The target was an O-methyltransferase from Lactobacillaceae, a member of a family of enzymes that transfer methyl groups to oxygen atoms; the sequence used may be one domain of it: MAINPPYFADQPTSEKNPNPYLAIARHEIKVNLAQIIEMSSALLKRGGKLAMIHRPERLIEIFAEMEKNHLVPKRVQLVYPKADKEANMVLVEAIRDGNPGGTRFLPPLTVYQANGEYTKEVHTIIYGE
The binder was a 63-residue miniprotein, and its starting sequence was: QRLKVAFFPGDENGDPILAFVERPDGEYTLVFLDAKGRAQSVRVSKRERAAILKRFFERNFPQ

Predicted starting complex, target first:
């Protein structure tokens, strides 16, 4: 499998915006996350599941975009590099047209044990089931 | 309706993001942005999803 990172899109010409770089940057920031969530919802039938992994500091925005797109977050799990470190990622599972509310925050997921090996939970996420 | 998932290598700030849509057949669709910033999707097997997740964890949680 060969997956390349996306390239930053070339700036469109914006003849009527006196500060086009600032306006374009703000626009692109919001649109990219929204596009992922919008497409994910459009690909789902009622009751279908989306699983997302992203930065914890974007969680409020993720919830807001999910709400706009008929996705109900049901399970949230913070992901830590090690037990004594700050969370680096968040896992969010959402249901298309799910019943409102009932979001559960699961016990933390720690990636590495003290000896540097993956925890059992991460090994299961990567390899199993 | 049909489900597909594509790889999403980063958000608008370059921060890592993955989005998987579960398919009724037990496989997945990865949702991602292409080089022009447009959302795309690709069907992935359970084995491919595992490989993508392993790479994601390796990149974002280095030893």
């Amino acid at each position: 499998m060969a997956i390349n990172p996306p390239y930053f899109a070339d700036q469109p010409t914006s003849e009527k915006n006196p500060n086009p770089y600032l306006a374009i940057a703000r626009h692109e920031i919001k649109v990219n996350l929204a596009q992922i969530i919008e497409m994910s919802s459009a690909l789902l039938k009622r009751g279908g599941k989306l699983a997302m992994i992203h930065r914890p500091e974007r969680l409020i925005e993720i919830f807001a975009e999910m709400e706009k797109n008929h996705l109900v977050p049901k399970r949230v799990q913070l992901v830590y590099p090690k037990a004594d470190k700050e969370a680096n990622m968040v896992l969010v599972e959402a249901i298309r047209d799910g019943n409102p509310g009932g979001t559960r925050f699961l016990p933390p997921l720690t990636v590495y044990q003290a000896n540097g090996e993956y925890t059992k939970e991460v090994h299961t996420i990567i390899y199993g089931e | 309706q049909r489900l597909k998932v594509a790889f999403f290598p980063g958000d608008e700030n370059g921060d890592p993001i993955l989005a998987f849509v579960e398919r009724p057949d037990g496989e997945y669709t990865l949702v991602f942005l292409d080089a022009k910033g447009r959302a795309q999707s690709v069907r992935v097997s359970k084995r491919e999803r595992a490989a993508i997740l392993k790479r994601f964890f390796e990149r974002n949680f280095p030893q």

Every structure and every change in binding described here was computed by a model judging predicted complexes, not measured, and whether any of these designs really binds is unknown.

The site on the target combined a greasy surface with a charged edge. Its helices offered V31, L33, I36, M39, S40 and L43 on one side and I125, I126 and Y127 on another. Between them ran the strand K49 to H54, with R55 and R58 just beyond it. A further pocket was lined by V79, P81, N88, M89, V111 and Y112.

In the starting model, the binder's first strand paired with the target strand through the backbones of L18, F20 and E22. Its V21, V31, L33 and A39 lay against the target's first helices, while D11, E12 and D15 faced the arginines. The binder's helix placed A50, L53, K54 and F57 near I126, and F61 filled the pocket by M89 and V111.

### Step 1: V21P

V21 sat in the binder's first strand, where its side chain lay against the target's S40 and L44. Our model suggests that V21P hinders recognition of the target; the loss was plain, and V21 was kept. P21 still touched S40 and L44, and reached L43 and L50 as well, so lost contact was not the problem. Proline fits poorly within a strand, which may have disturbed the pairing around it.

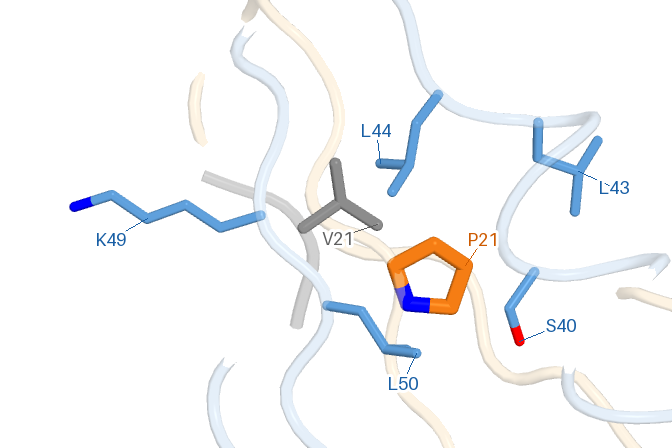
Close-up of V21P, with the old side chain in gray, the new one in orange and the target's S40, L43, L44, K49 and L50 in blue. The close-ups each come from a single predicted structure, whose polar contacts are dashed; the text counts only contacts that most of the models share.

### Step 2: R49N

R49, on the binder's helix, made only slight contact with the target's I125. The R49N variant was scored next, and the predicted verdict was strongly detrimental, so R49 stayed. N49 had no steady contact with the target, but so little had been there before that this hardly explains a large loss. Asparagine favors helices less than arginine does, which may have contributed.

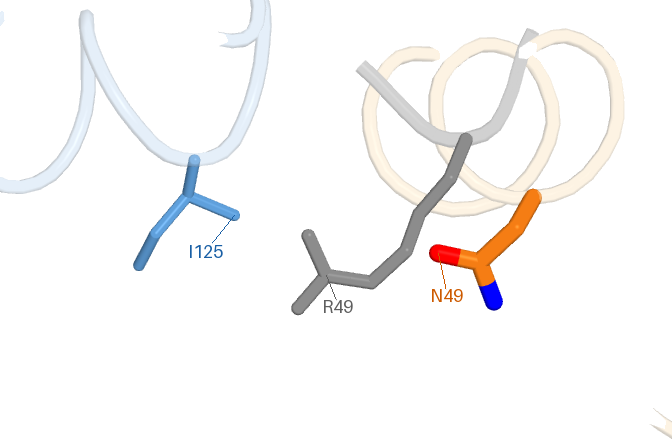
Close-up of R49N beside the target's I125.

### Step 3: A39L

A39, in the binder's third strand, packed against the target's Q35 and M39. Note: A39L is expected to leave the complex with the target about unchanged, and it was not carried forward. L39 kept both neighbors and added I36. The larger apolar side chain evidently fitted this greasy patch, though the extra contact brought no clear gain.

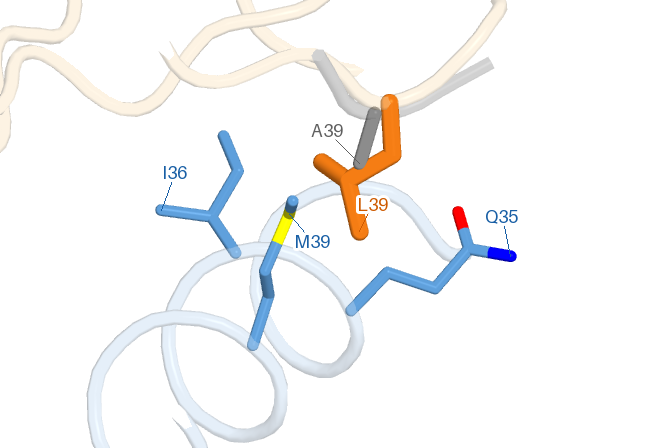
Close-up of A39L near the target's Q35, I36 and M39, with the old binder laid onto the new pose.

### Step 4: D15S

D15, in a binder loop, formed a salt bridge with the target's R55 but also lay near the like-charged E57. It is D15S whose predicted consequences for binding are reported here: binding held at about the same level, and D15 was retained. S15 had only faint contact with H54 and R55. Losing the attraction to R55 may have been offset by relief from E57.

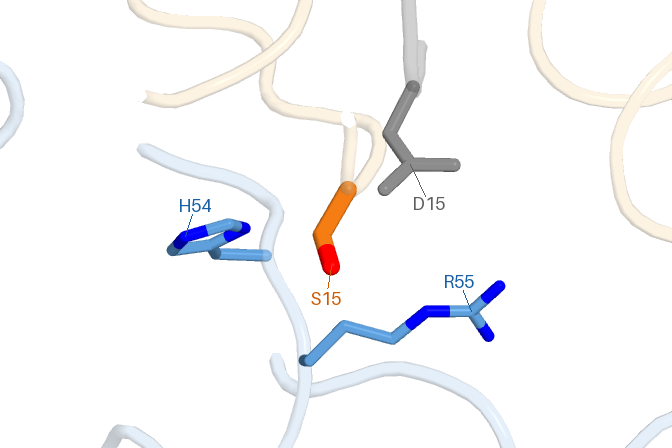
Close-up of D15S near the target's H54 and R55.

### Step 5: Q63K

Q63, the binder's last residue, packed on the target's Y112 and G116, and its side chain hydrogen-bonded to the backbone of G116. In the Q63K variant, predicted recognition of the target was essentially intact; the best design so far did not change. K63 kept the packing but lost that hydrogen bond. The bond was probably worth little at this chain end.

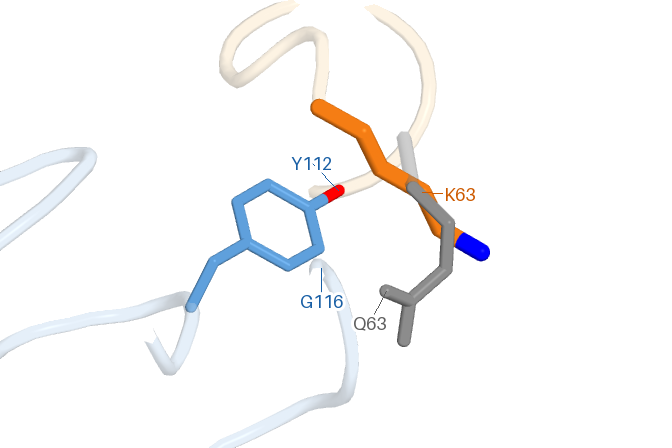
Close-up of Q63K near the target's Y112 and G116.

### Step 6: E12F and A39E

Two edits were made together. E12, in a loop, packed on the target's N32, hydrogen-bonded to the backbone of L33 and formed a salt bridge with R58. A39 again lay against Q35 and M39. Our model suggests that the pair, E12F with A39E, hinders recognition of the target, and neither edit was kept. The binder settled in a different pose, with F12 in no steady contact and E39 only grazing L43. Phenylalanine cannot replace the salt bridge, and a charge suits an apolar patch badly, but the two effects were not separated.

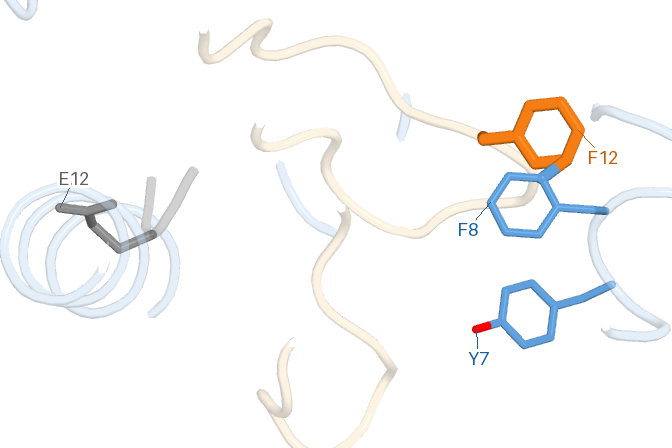
Close-up of E12F near the target's Y7 and F8, with the old binder laid onto the new pose.

### Step 7: K54F

K54, on the binder's helix, packed against the target's I126. The K54F variant was scored, and its predicted effect was inconsequential; K54 remained. F54 held on to I126 and added Y118, an apolar and aromatic match. Nearby, R49 gained a hydrogen bond to the backbone of I125. These additions did not translate into a clear predicted gain.

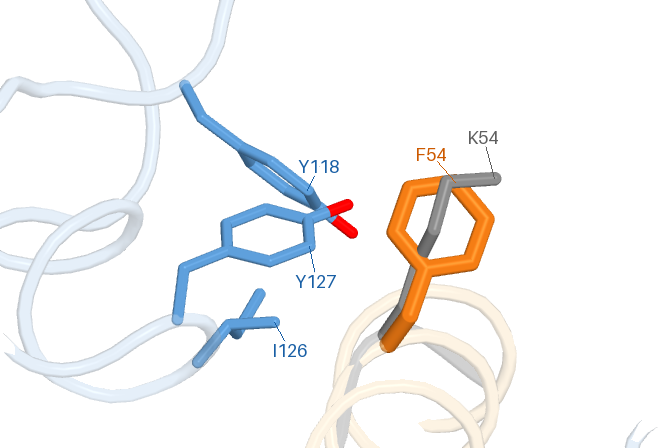
Close-up of K54F near the target's Y118, I126 and Y127, with the old binder laid onto the new pose.

### Step 8: I52L

I52, also on the helix, had no steady contact with the target. Note: I52L is expected to leave the complex with the target about as it was, and the edit was not adopted. L52 made no steady contact either. Isoleucine and leucine are alike in size and greasiness, so a small effect is unsurprising.

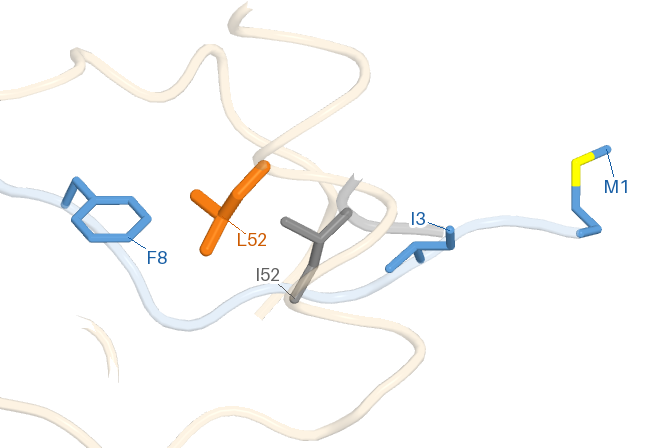
Close-up of I52L, with the target's M1, I3 and F8 drawn.

### Step 9: L33F and N60S

L33, in the binder's second strand, packed on the target's N32 and I36. N60, near the end of the helix, packed on M89 and hydrogen-bonded to N88 through its backbone. It is L33F together with N60S whose predicted consequences are reported here: binding worsened greatly, and both edits were dropped. S60 kept its predecessor's contacts. F33 touched Q35 and I36 but no longer N32, while P16, V31 and A39 each lost a contact. The bulkier ring may have crowded this patch, though the pair was never split.

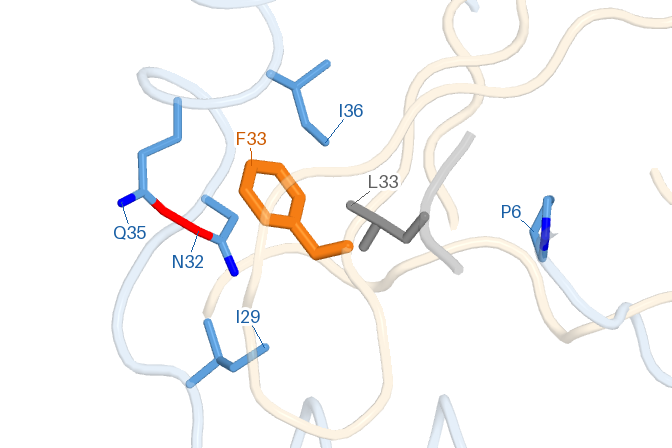
Close-up of L33F near the target's P6, I29, N32, Q35 and I36.

### Step 10: F8Y

F8, in a binder loop, had no steady contact with the target. In the F8Y variant, predicted recognition was about as good as before, and F8 was kept. Y8 only brushed the target's N19 and Y21. The added hydroxyl found no steady partner, which fits the lack of a clear change.

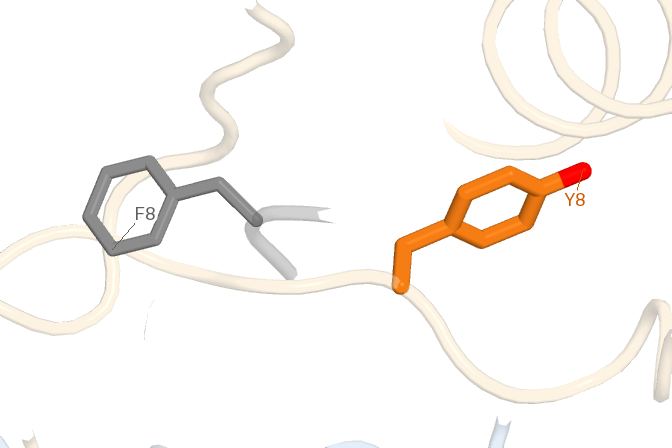
Close-up of F8Y, with the old binder laid onto the new pose and no target residue near enough to be drawn.

### Step 11: F7Y and K54Q

The binder's F7 touched nothing steadily, while K54 packed on the target's I126. Our model suggests that F7Y and K54Q together do not clearly affect recognition of the target, and neither was carried forward. Y7 of the binder now packed on Y7 of the target, and Q54 exchanged its packing for a hydrogen bond to Y127. L53 lost its contact with I125, while F57 gained one with Y118. Gains and losses may have balanced, but the separate effects remain unknown.

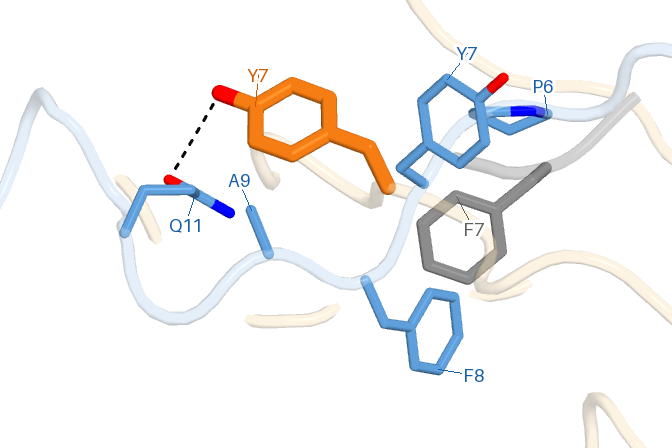
Close-up of F7Y near the target's P6, Y7, F8, A9 and Q11, with the old binder laid onto the new pose.

### Step 12: D15F and E22T

D15 held its salt bridge with the target's R55, and E22 paired with K49, backbone to backbone. The double variant D15F with E22T was scored, and the predicted verdict was severely detrimental; both original residues stayed. The binder took up a different pose, in which F15 packed on Y21, I24 and I29 and T22 had no steady contact. A large greasy side chain may have favored that other surface, but E22T could also have contributed.

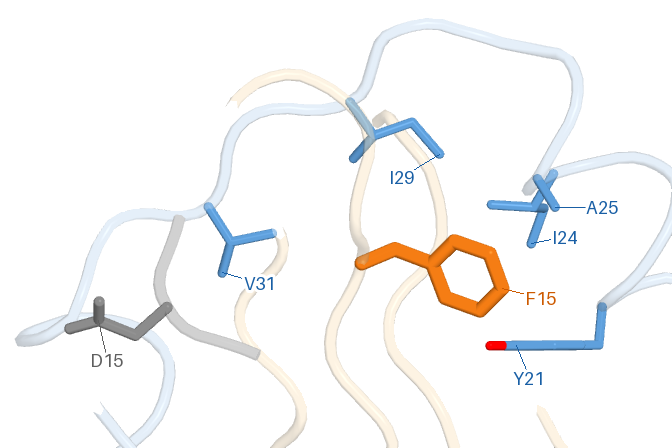
Close-up of D15F near the target's Y21, I24, A25, I29 and V31, with the old binder laid onto the new pose.

### Step 13: F8M

F8 was edited again, still without steady contact with the target. Note: F8M is expected to strengthen the complex with the target. The gain was plain, and F8M was carried forward into the best design so far. M8 made no steady contact either, and E12 even lost its hydrogen bond to the backbone of L33. The contacts therefore do not explain the gain; an indirect effect of the more flexible side chain is possible.

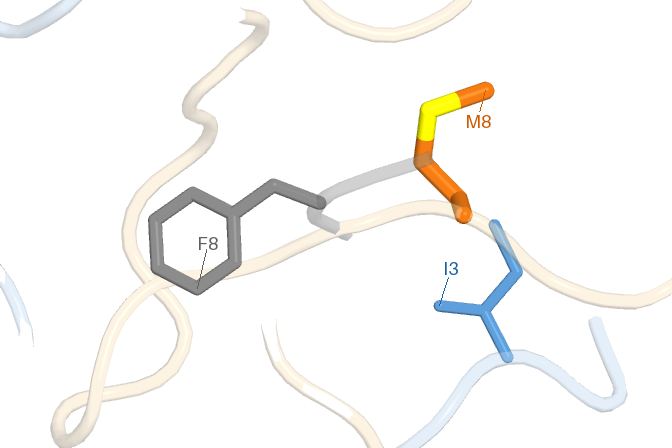
Close-up of F8M near the target's I3, with the old binder laid onto the new pose.

### Step 14: F20E and R38I

With M8 in place, F20 paired through its backbone with the target's A51, and R38, in the third strand, only grazed Q35. It is F20E with R38I whose predicted consequences are reported here: binding worsened, and neither edit was kept. E20 kept the backbone pairing and I38 still grazed Q35. Elsewhere, N60 lost its packing on M89 and F61 its backbone hydrogen bond to Y112. Putting a charge in place of a greasy ring at position 20 may have been costly, but R38I was not tested apart from it.

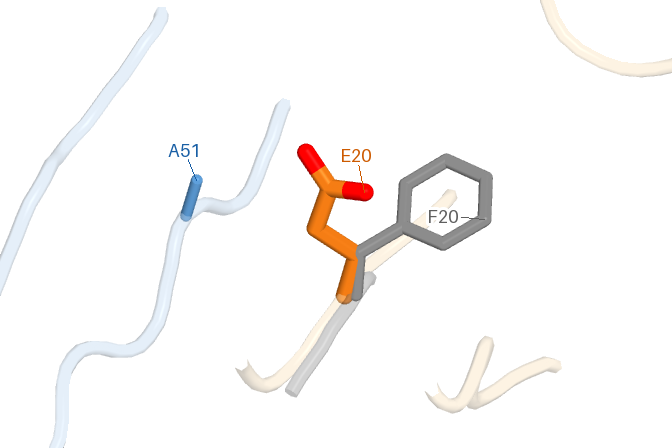
Close-up of F20E near the target's A51.

### Step 15: D11G and R49L

D11 had no steady contact in the best design so far, while the side chain of R49 hydrogen-bonded to the backbone of the target's I125. In the variant with D11G and R49L, predicted recognition was about the same, and both edits were set aside. Neither G11 nor L49 touched the target steadily. The R49 hydrogen bond thus seemed dispensable, at least in this pairing. Leucine, unlike the asparagine of Step 2, is at home in a helix, which may be why it was tolerated.

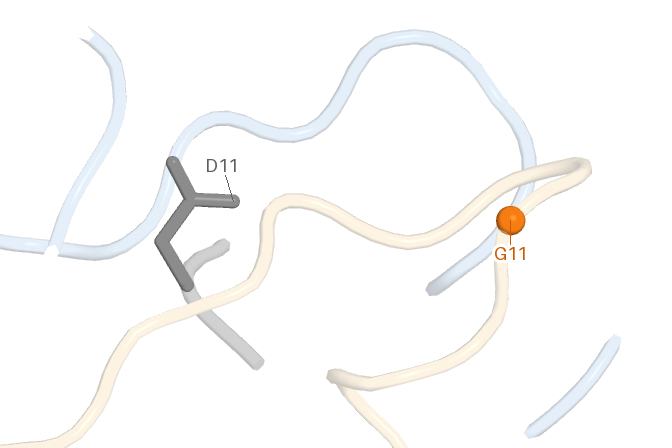
Close-up of D11G, with the old binder laid onto the new pose and no target residue near enough to be drawn.

### Step 16: L53A

L53, on the binder's helix, packed on the target's I125 and I126. Our model suggests that L53A strongly hinders recognition of the target, and L53 was retained. A53 had no steady contact with the target. Since this edit stood alone, the likely reason is simple: alanine is too small to cover the two isoleucines.

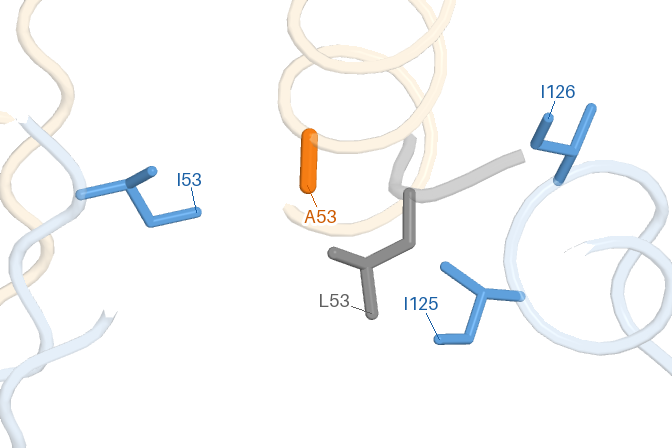
Close-up of L53A near the target's I53, I125 and I126.

### Step 17: A39L and F61Y

A39 packed on the target's Q35 and M39 and hydrogen-bonded to Q35 through its backbone. F61 filled the pocket formed by V79, Y80, P81, N88, M89, V111 and Y112. The variant with A39L and F61Y was scored, and the predicted verdict was beneficial, so both edits joined F8M in the best design so far. L39 added packing on I36. Y61 kept most of the pocket contacts, and its side chain gained a hydrogen bond to N88. Tyrosine's hydroxyl suits a mostly greasy pocket with a polar residue at hand. A39L alone had changed little in Step 3, but in a different background, so the credit stays shared.

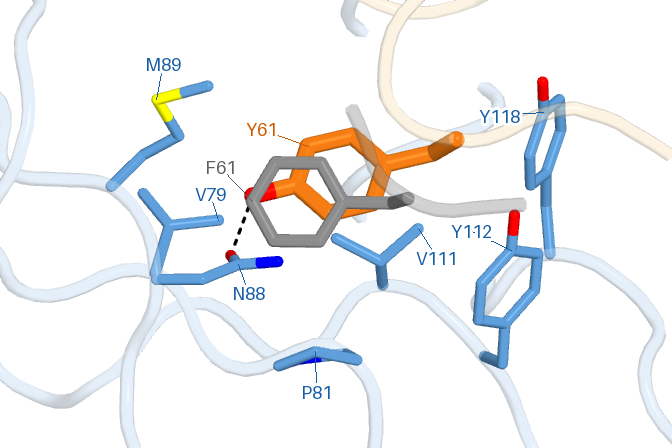
Close-up of F61Y near the target's V79, P81, N88, M89, V111, Y112 and Y118.

### Step 18: P16I and L39M

P16, in the loop before the first strand, packed on the target's R55 and M89 and hydrogen-bonded to H54 through its backbone. L39 packed on Q35, I36 and M39. Note: P16I with L39M is expected to weaken the complex with the target severely, and both edits were rejected. M39 kept all three neighbors, while I16 kept the hydrogen bond but lost its packing. That loss may matter more, though the two edits were not tested singly.

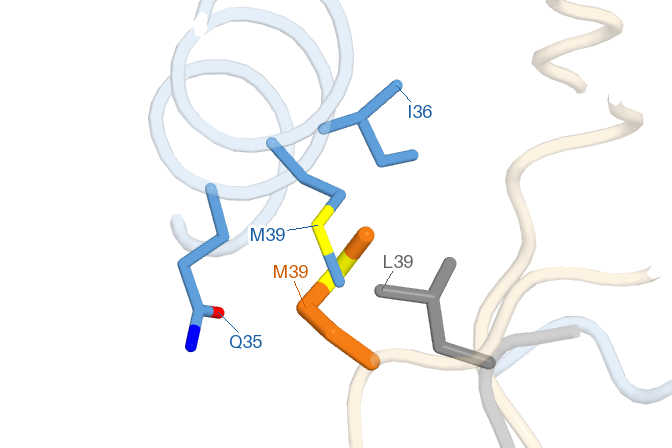
Close-up of L39M near the target's Q35, I36 and M39.

### The final design

The overall best was the design from Step 17, which carried F8M, A39L and F61Y and was predicted to bind better than the start: QRLKVAFMPGDENGDPILAFVERPDGEYTLVFLDAKGRLQSVRVSKRERAAILKRFFERNYPQ

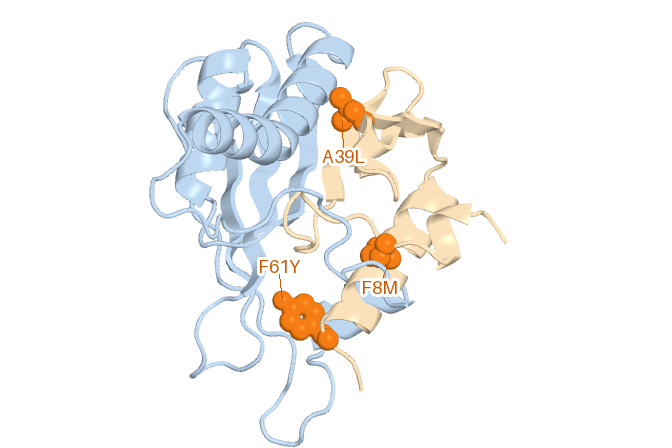
The whole final complex, with the target in pale blue, the binder in pale orange and the side chains that differ from the start as orange spheres.

### What this target wants from a binder

The predictions favor a binder that covers the target's greasy surfaces with apolar side chains of the right size. The clearest case is position 53, where leucine covered I125 and I126 and alanine alone was very costly. Position 61 wants an aromatic ring, and tyrosine could add a hydrogen bond to N88, although its benefit was seen only together with A39L. At position 39, alanine and leucine both suited the patch around Q35, I36 and M39; glutamate appeared only in a poorer double variant. Leucine at 33 and proline at 16 are best kept, with the caution that their replacements were tested only in pairs.

The strand facing K49 to I53 should stay free of proline, as V21P showed, and a charge at position 20 is a doubtful choice. In the helix, position 49 accepted leucine alongside D11G but not asparagine, while position 54 accepted lysine and phenylalanine, and glutamine alongside F7Y.

Acidic residues suit the edge near R55 and R58, yet D15S cost nothing clear, so no single salt bridge there should be assumed essential. A large aromatic at 12 or 15 is best avoided, since both double variants containing one shifted to a different pose. Finally, F8M improved the prediction without touching the target, a reminder that contacts alone do not account for every predicted gain.